Shaping a minibinder for the methyltransferase UbiE

This site on UbiE, a ubiquinone/menaquinone biosynthesis C-methyltransferase from Methanocorpusculaceae, mixes greasy and charged side chains. A binder must cover the former without stranding the latter away from water. Nothing here is measured: structures and binding outcomes alike are computed.

Target: MGWQADYQMRGPRWAGHAYLLPEISEDALILETGCGNGKTLRSLGQNAVGIDISSAAVQLAGPSALVGDVRHLPFKDSVFDIIFCWHVLGHLFFKERKTAADEMLRVLKPGGVLYFKDFSGNDFRYGKGTEVEPSSFLRGDGIVTHYFEREELISHFGPSDISVVSWDLRIKGVNNHREEILLSHKKNQY

Starting binder, 65 residues: MVTEEDIKQFVKEKFGDDIKIEKVEQLSDNKYEVYFKTKEGEDADVLVYVDNDAFVKLLLLMDIK

Computed backbone of the complex, before any changes:
Amino acid sequence: MGWQADYQMRGPRWAGHAYLLPEISEDALILETGCGNGKTLRSLGQNAVGIDISSAAVQLAGPSALVGDVRHLPFKDSVFDIIFCWHVLGHLFFKERKTAADEMLRVLKPGGVLYFKDFSGNDFRYGKGTEVEPSSFLRGDGIVTHYFEREELISHFGPSDISVVSWDLRIKGVNNHREEILLSHKKNQY
Amino acid sequence: MVTEEDIKQFVKEKFGDDIKIEKVEQLSDNKYEVYFKTKEGEDADVLVYVDNDAFVKLLLLMDIK
């Protein structure tokens, strides 16, 4: 899978980030929610902590990962400078998504930043499966997938910078439209 | 701002490190068309729409699934 190529490509990815990172110290404490087997976690450096509900995944992720539930984070208030929440909340029902958002905001330091990414309602898989609550679909694997809109994210995190990325892949005439919605939220320093 | 190299990196992260990117064409301030060959040698193209926000650039570069 090109681990060496991946490392080389990551090098250039950091080249243009100076103005984006001035608010983040080199010693920033980072939480990755939904860390899985730790692939991303290992790329985040020594000051990163991962959490995942799956004990099997955490065993693979190593000593920087904990078994835990984003709805009940085992951390004190205001611990982390940065929180990553990528493709995590989409597996929860609405009340649980709100509870998890409150927990992430609780453990985020004043002035810290939360980064969110998940699929939007414009993704081509929207509507596939059985709708079990608005914009949430249960598929044959037993996994619920929720598709996000700007208004819901603002309700969870408050005023934030929200953008979208979408792409249409065409191979042999087959077109699949994907769209992710992204949020960056800076917690007030009060 | 989002650069051509950011778009190449995004496409490699979404479709694999083994692809060969042949051309990146910017169609507008926030649209890019990327032509590449898959690992199997098949011709493919992807139309990418992105906001040129700096935080979107960071998220594109840190998409490390």

Each variant changes binder residues and is compared with the working design, the best so far. Initially that is the starting binder, which has no reliable pose on the target, so its contacts are unknown.

Does tryptophan in place of Phe15 (first helix), with proline in place of Val48 (third strand), reduce predicted affinity?

Result: Yes, it does, and the pose stays uncertain. Proline lacks a backbone NH and may disturb the strand.

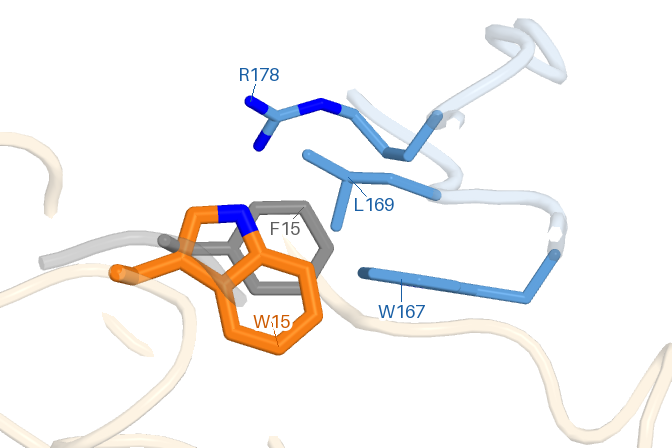
Tryptophan in place of Phe15 near target Trp167 and Leu169, old binder overlaid on the new pose, with old side chains gray, new orange and target residues blue. Only one of the repeated predictions is pictured each time, with dashes for its possible hydrogen bonds; a bond that most other predictions lack is treated as absent in the text.

Will the target be bound less tightly with tyrosine in place of Asp45 (third strand) and aspartate in place of Leu58 (second helix)?

Result: Yes, less tightly, by prediction. No dependable pose emerges to explain why.

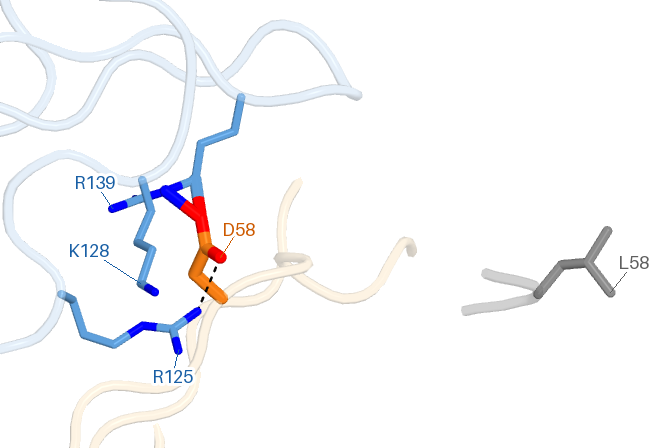
Aspartate in place of Leu58 with target Arg125, Lys128 and Arg139, old binder overlaid on the new pose.

What do phenylalanine in place of Tyr49 (third strand) and leucine in place of Ile64 (tail) do to the interaction?

Result: Nothing notable is predicted. These conservative changes leave the pose unresolved, and neither is kept.

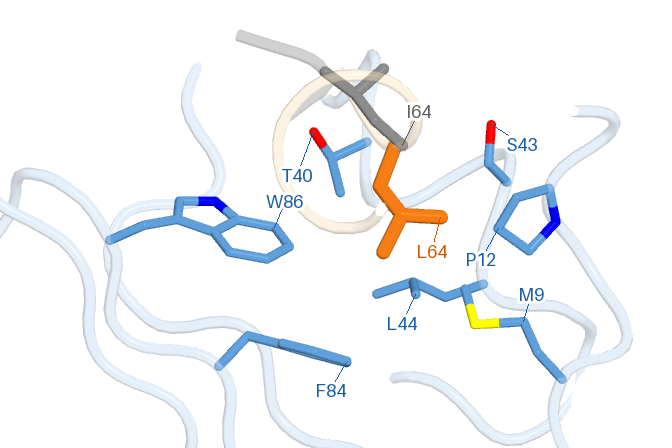
Leucine in place of Ile64 with target Thr40, Phe84 and Trp86.

Do valine in place of Phe10 and aspartate in place of Glu13, both in the first helix, damage binding?

Result: They do; predicted binding suffers, still without a clear pose. Losing aromatic bulk may be the cause.

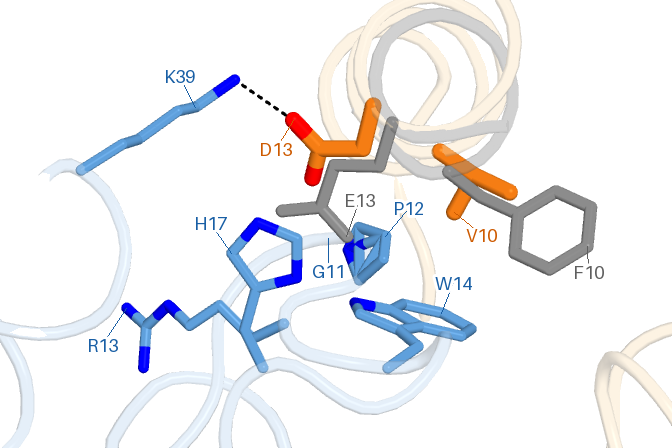
Valine in place of Phe10 and aspartate in place of Glu13 with target Trp14 and His17, old binder overlaid on the new pose.

Could aspartate in place of Glu13, isoleucine in place of Phe55 (second helix), and glutamine in place of both Leu58 and the terminal Lys65 give a tighter hold?

Result: Yes, a tighter predicted hold, and this becomes the working design. A pose emerges with Ile55 brushing target Leu20 and Leu182, Gln58 target Leu21 and Tyr115, and Gln65 target Ser43. Asp13 makes no lasting contact. These light touches cannot single out a decisive change.

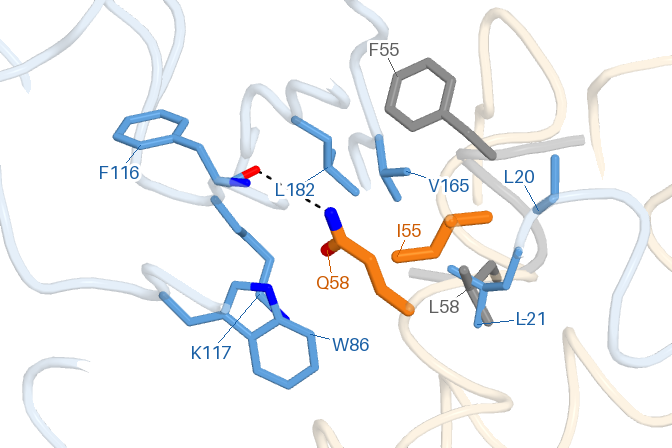
Glutamine in place of Leu58 and isoleucine in place of Phe55 with target Leu20, Leu21 and Leu182.

How does predicted affinity respond to glycine in place of Val56, a second-helix residue without stable contact, and leucine in place of Gln58, which grazes target Leu21 and Tyr115?

Result: It falls, and the pose becomes uncertain. Flexible glycine may weaken the helix.

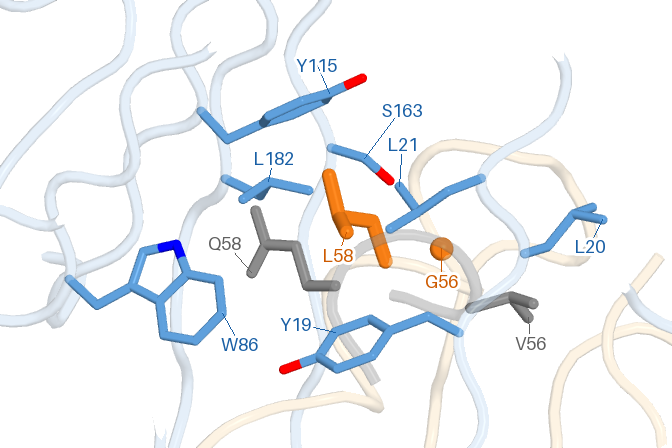
Leucine in place of Gln58 and glycine in place of Val56 with target Leu21, Tyr115 and Leu182.

Do phenylalanine in place of Val2 (near the N-terminus) and tryptophan in place of Asp53 (second helix), neither holding a steady contact, reduce affinity?

Result: No, predicted affinity stays about level, and neither is kept. The pose shifts and binder Asn52 leaves target Ser163, but neither new ring finds a lasting partner.

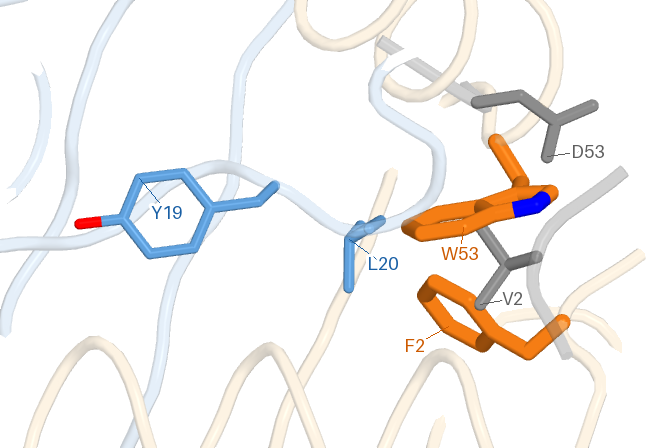
Tryptophan in place of Asp53 and phenylalanine in place of Val2 with target Tyr19 and Leu20.

Glu5 in the first helix has no regular partner, while loop residue Asp51 rests against target Ser163 and Val164 and hydrogen-bonds to the latter's backbone. Will binding be less tight with tryptophan in place of Glu5 and tyrosine in place of Asp51?

Result: Yes, far less tight in the model, with no reliable pose. A bulky ring may not fit where the backbones meet.

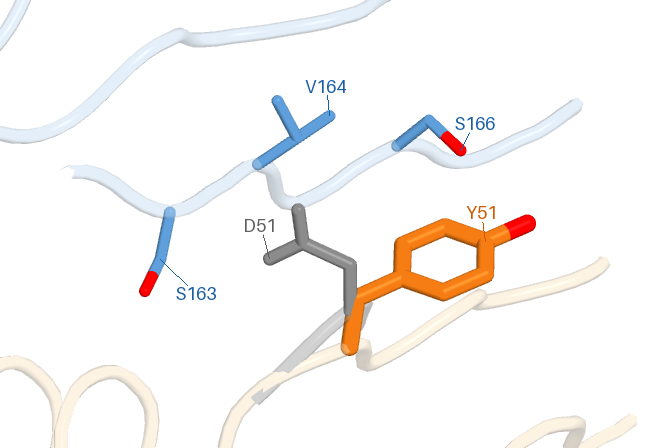
Tyrosine in place of Asp51 with target Ser163, Val164 and Ser166.

In the second helix, Lys57 lies against target Leu20 and Leu60 has no firm contact. What do tyrosine in place of Lys57 and phenylalanine in place of Leu60 do to the interaction?

Result: They loosen it greatly, by prediction, leaving the pose in doubt. The rings may crowd the helix's approach.

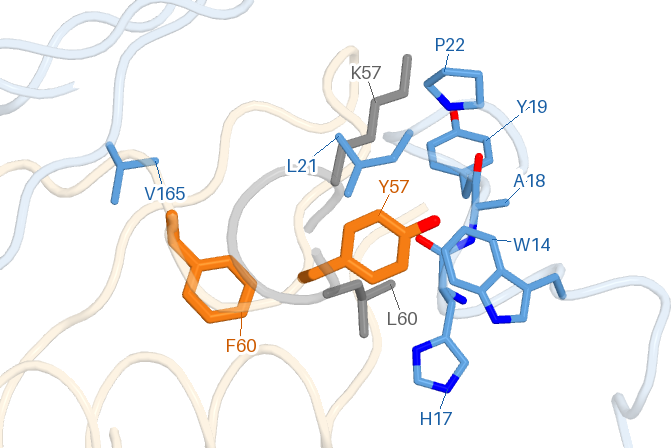
Tyrosine in place of Lys57 and phenylalanine in place of Leu60 with target Tyr19, Leu21 and Val165, overlaid on the earlier pose.

Val48 skims target Val165, Ser166 and Trp167, and Asp51 bonds to target Val164. Do isoleucine in place of Val48 and glutamate in place of Asp51 damage binding?

Result: They don't; predicted binding improves, and both enter the working design. Ile48 skims the same residues. Glu51 keeps the Val164 bonds and adds a salt bridge to target Arg150, plausibly through its longer reach. The pose shifts: binder Leu59, Leu60 and Met62 gain contacts with target Lys117, Val165 and Thr40 respectively, while binder Asn52 leaves target Ser163.

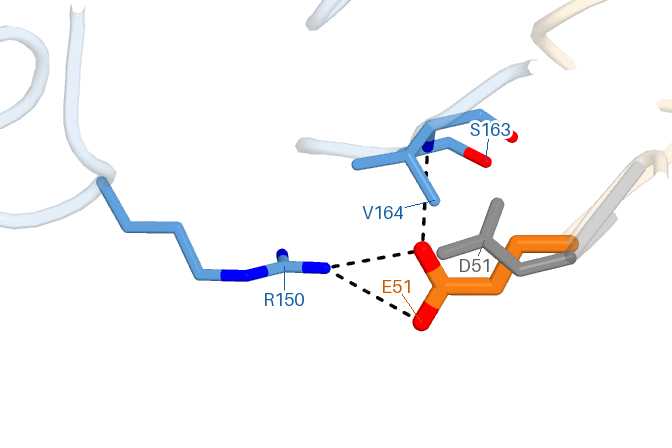
Glutamate in place of Asp51 with target Arg150, Ser163 and Val164.

Could lysine in place of both Glu51, partner of target Arg150, and Leu59, a second-helix residue against target Tyr115 and Leu182, tighten the hold?

Result: No, the predicted hold is far looser and the pose unreliable. Likely problems are positive charge facing arginine and charge pressed into a greasy patch.

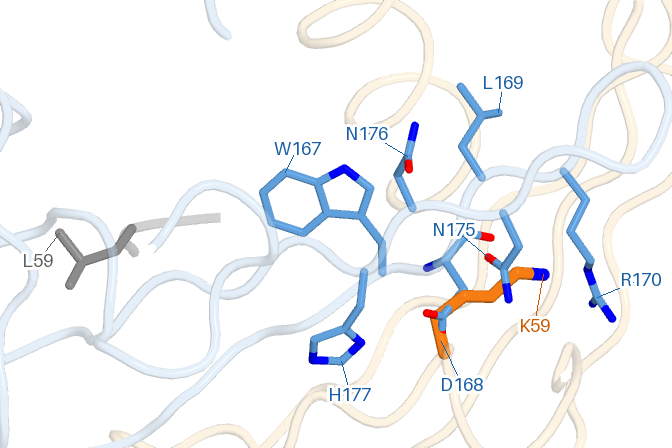
Lysine in place of Leu59 with target Trp167, Asp168 and Arg170, overlaid on the earlier pose.

Third-strand Glu42 pairs with target Lys172, and Gln58 hydrogen-bonds to target Tyr115. Second-helix Met62 contacts target Leu21, Thr40, Trp86 and Lys117, while Gln65 lacks a steady partner. How does predicted affinity respond to aspartate in place of Glu42, leucine in place of both Gln58 and Met62, and arginine in place of Gln65?

Result: It holds about steady, and the working design stands. Asp42 keeps the salt bridge, Leu58 packs against target Tyr115, Leu62 meets target Phe84 and Trp86, and Arg65 bonds to target Thr40's backbone. These may offset lost contacts, including binder Phe15's with target Trp167.

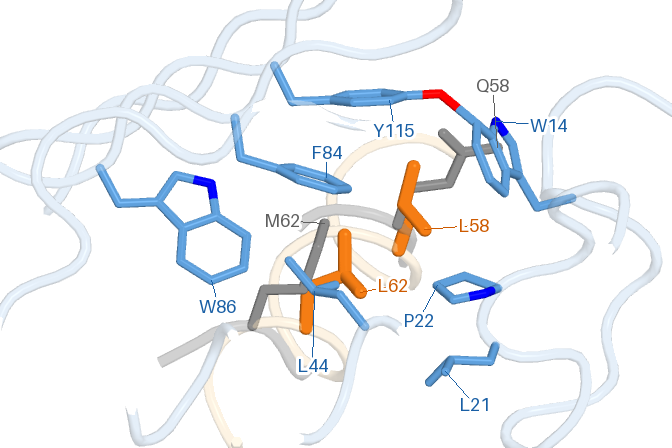
Leucine in place of Met62 and Gln58 with target Phe84, Trp86 and Tyr115.

Phe10 covers target Val165 and Trp167, loop residue Asp17 grazes target Trp14, and second-strand Phe36 meets target Leu169. Asp45 binds target Arg170 through backbone and charge. Do tyrosine in place of Phe10, serine in place of Asp17, leucine in place of Phe36 and asparagine in place of Asp45 reduce affinity?

Result: Yes, predicted affinity drops sharply, with no trustworthy pose. The lost charge pair and altered aromatic packing are both plausible causes.

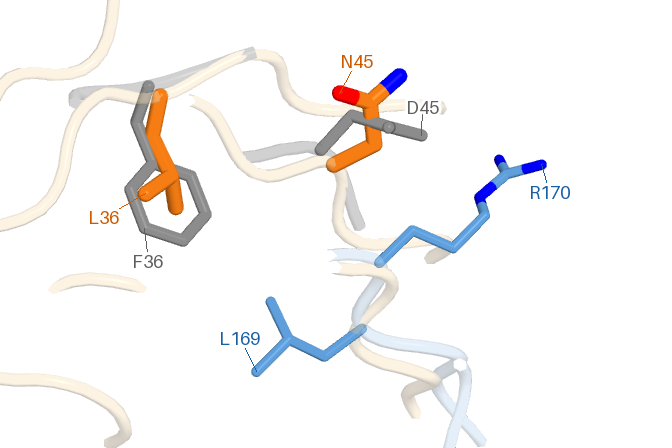
Asparagine in place of Asp45 and leucine in place of Phe36 with target Leu169 and Arg170, overlaid on the earlier pose.

Will binding be less tight with isoleucine in place of both Gln9, a first-helix residue without steady contact, and Met62, which lies against target Leu21, Thr40 and Trp86?

Result: No, about equally tight as modelled, and neither is kept. Ile9 brushes target Tyr19, Ile62 packs against target Lys117, and binder Gln58 leaves target Tyr115. The tail end of this helix appears adaptable.

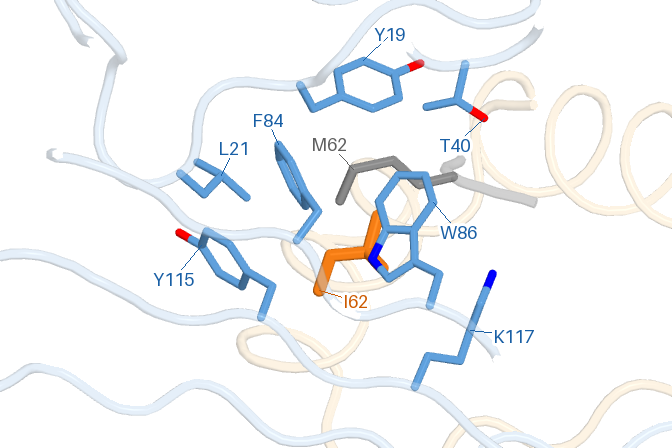
Isoleucine in place of Met62 with target Leu21, Trp86 and Lys117.

What do aspartate in place of Glu51, paired with target Arg150, and alanine in place of Gln58, against target Pro22 and Tyr115, do to the interaction?

Result: The predicted interaction loosens greatly, and the pose becomes doubtful. Aspartate supported an earlier pose, so its shorter reach may be compounded by lost packing at position 58.

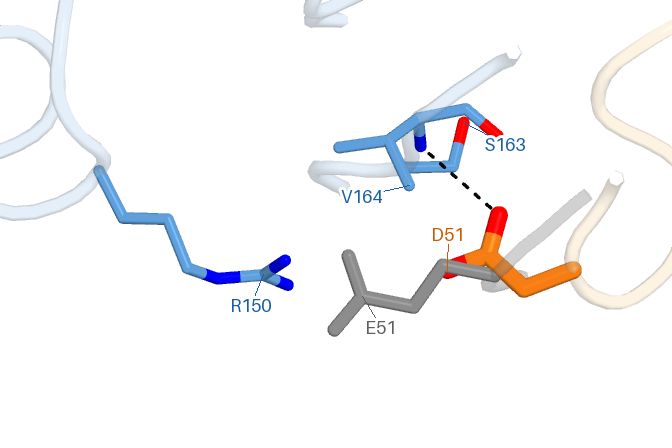
Aspartate in place of Glu51 with target Arg150, Ser163 and Val164.

Do serine in place of Glu42 and glutamine in place of Glu51, whose charges meet target Lys172 and Arg150 respectively, damage binding?

Result: They do; predicted binding suffers. Ser42 only grazes target Lys172, and Gln51 target Ser163 and Val164. Both salt bridges and position 51's backbone bonding vanish, probably outweighing binder Ile48's closer packing against target Trp167.

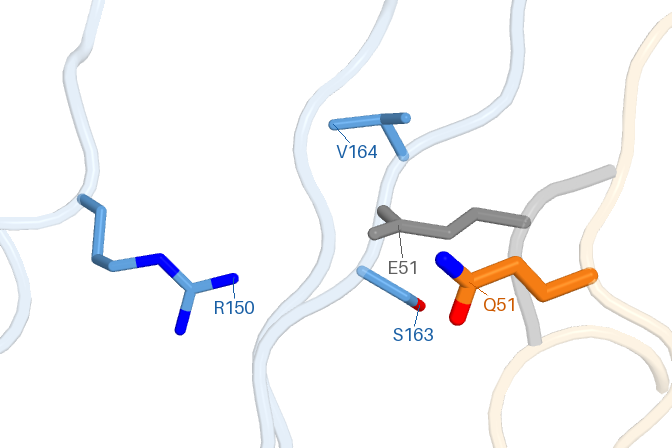
Glutamine in place of Glu51 with target Arg150, Ser163 and Val164.

Leu59 rests on target Tyr115 and Leu182, and tail residue Asp63 skims target Thr40 and Lys117. Could phenylalanine in place of Leu59 and leucine in place of Asp63 tighten the hold?

Result: Yes, a tighter predicted hold, and both are kept. Phe59 retains that packing and adds target Leu183, while Leu63 settles against target Trp86. Greater nonpolar coverage probably outweighs the lost hydrogen bonds from binder positions 58 and 59 to target Tyr115 and Lys117.

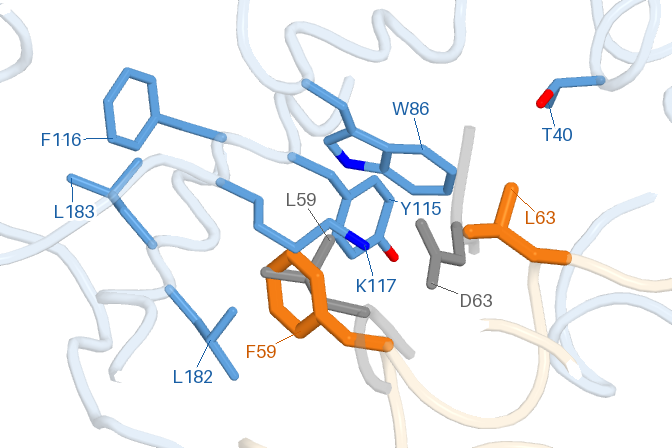
Phenylalanine in place of Leu59 and leucine in place of Asp63 with target Trp86, Tyr115, Leu182 and Leu183.

This variant is the best overall, predicted to bind far better than the start and with a confident interface.

Final binder: MVTEEDIKQFVKDKFGDDIKIEKVEQLSDNKYEVYFKTKEGEDADVLIYVENDAIVKQFLLMLIQ

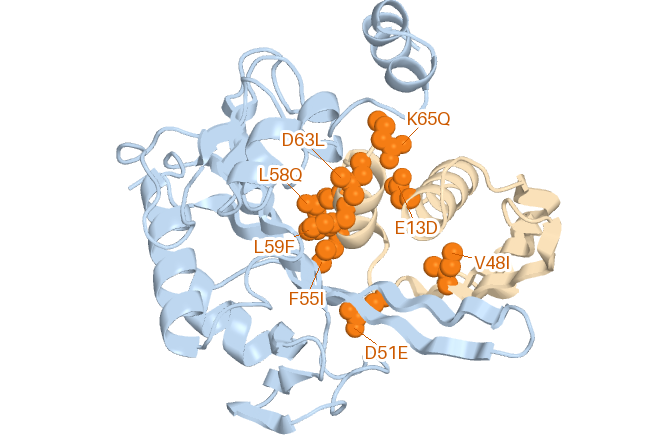
The final complex, target pale blue and binder pale orange, with side chains that differ from the start as orange spheres.

The predictions favor a binder whose backbone, at positions 45, 47, 49 and 51, pairs with the target strand from Arg170 to Val164. Acidic side chains flank this seam: binder Glu51 meets target Arg150, Asp45 and Glu33 meet target Arg170, and either acid at position 42 meets target Lys172. Binder Phe10, Phe15 and Phe36 cover target Val165, Trp167 and Leu169, while nonpolar binder residues at 56, 59, 62 and 63 cover the patch including target Trp86, Tyr115 and Leu182.

Because the changes come in groups, individual credit remains an inference. Still, the predictions argue against neutralizing those acids, replacing Glu51, putting charge at 59, adding rings at 57 and 60 together, or placing proline in the pairing strand or glycine in the second helix.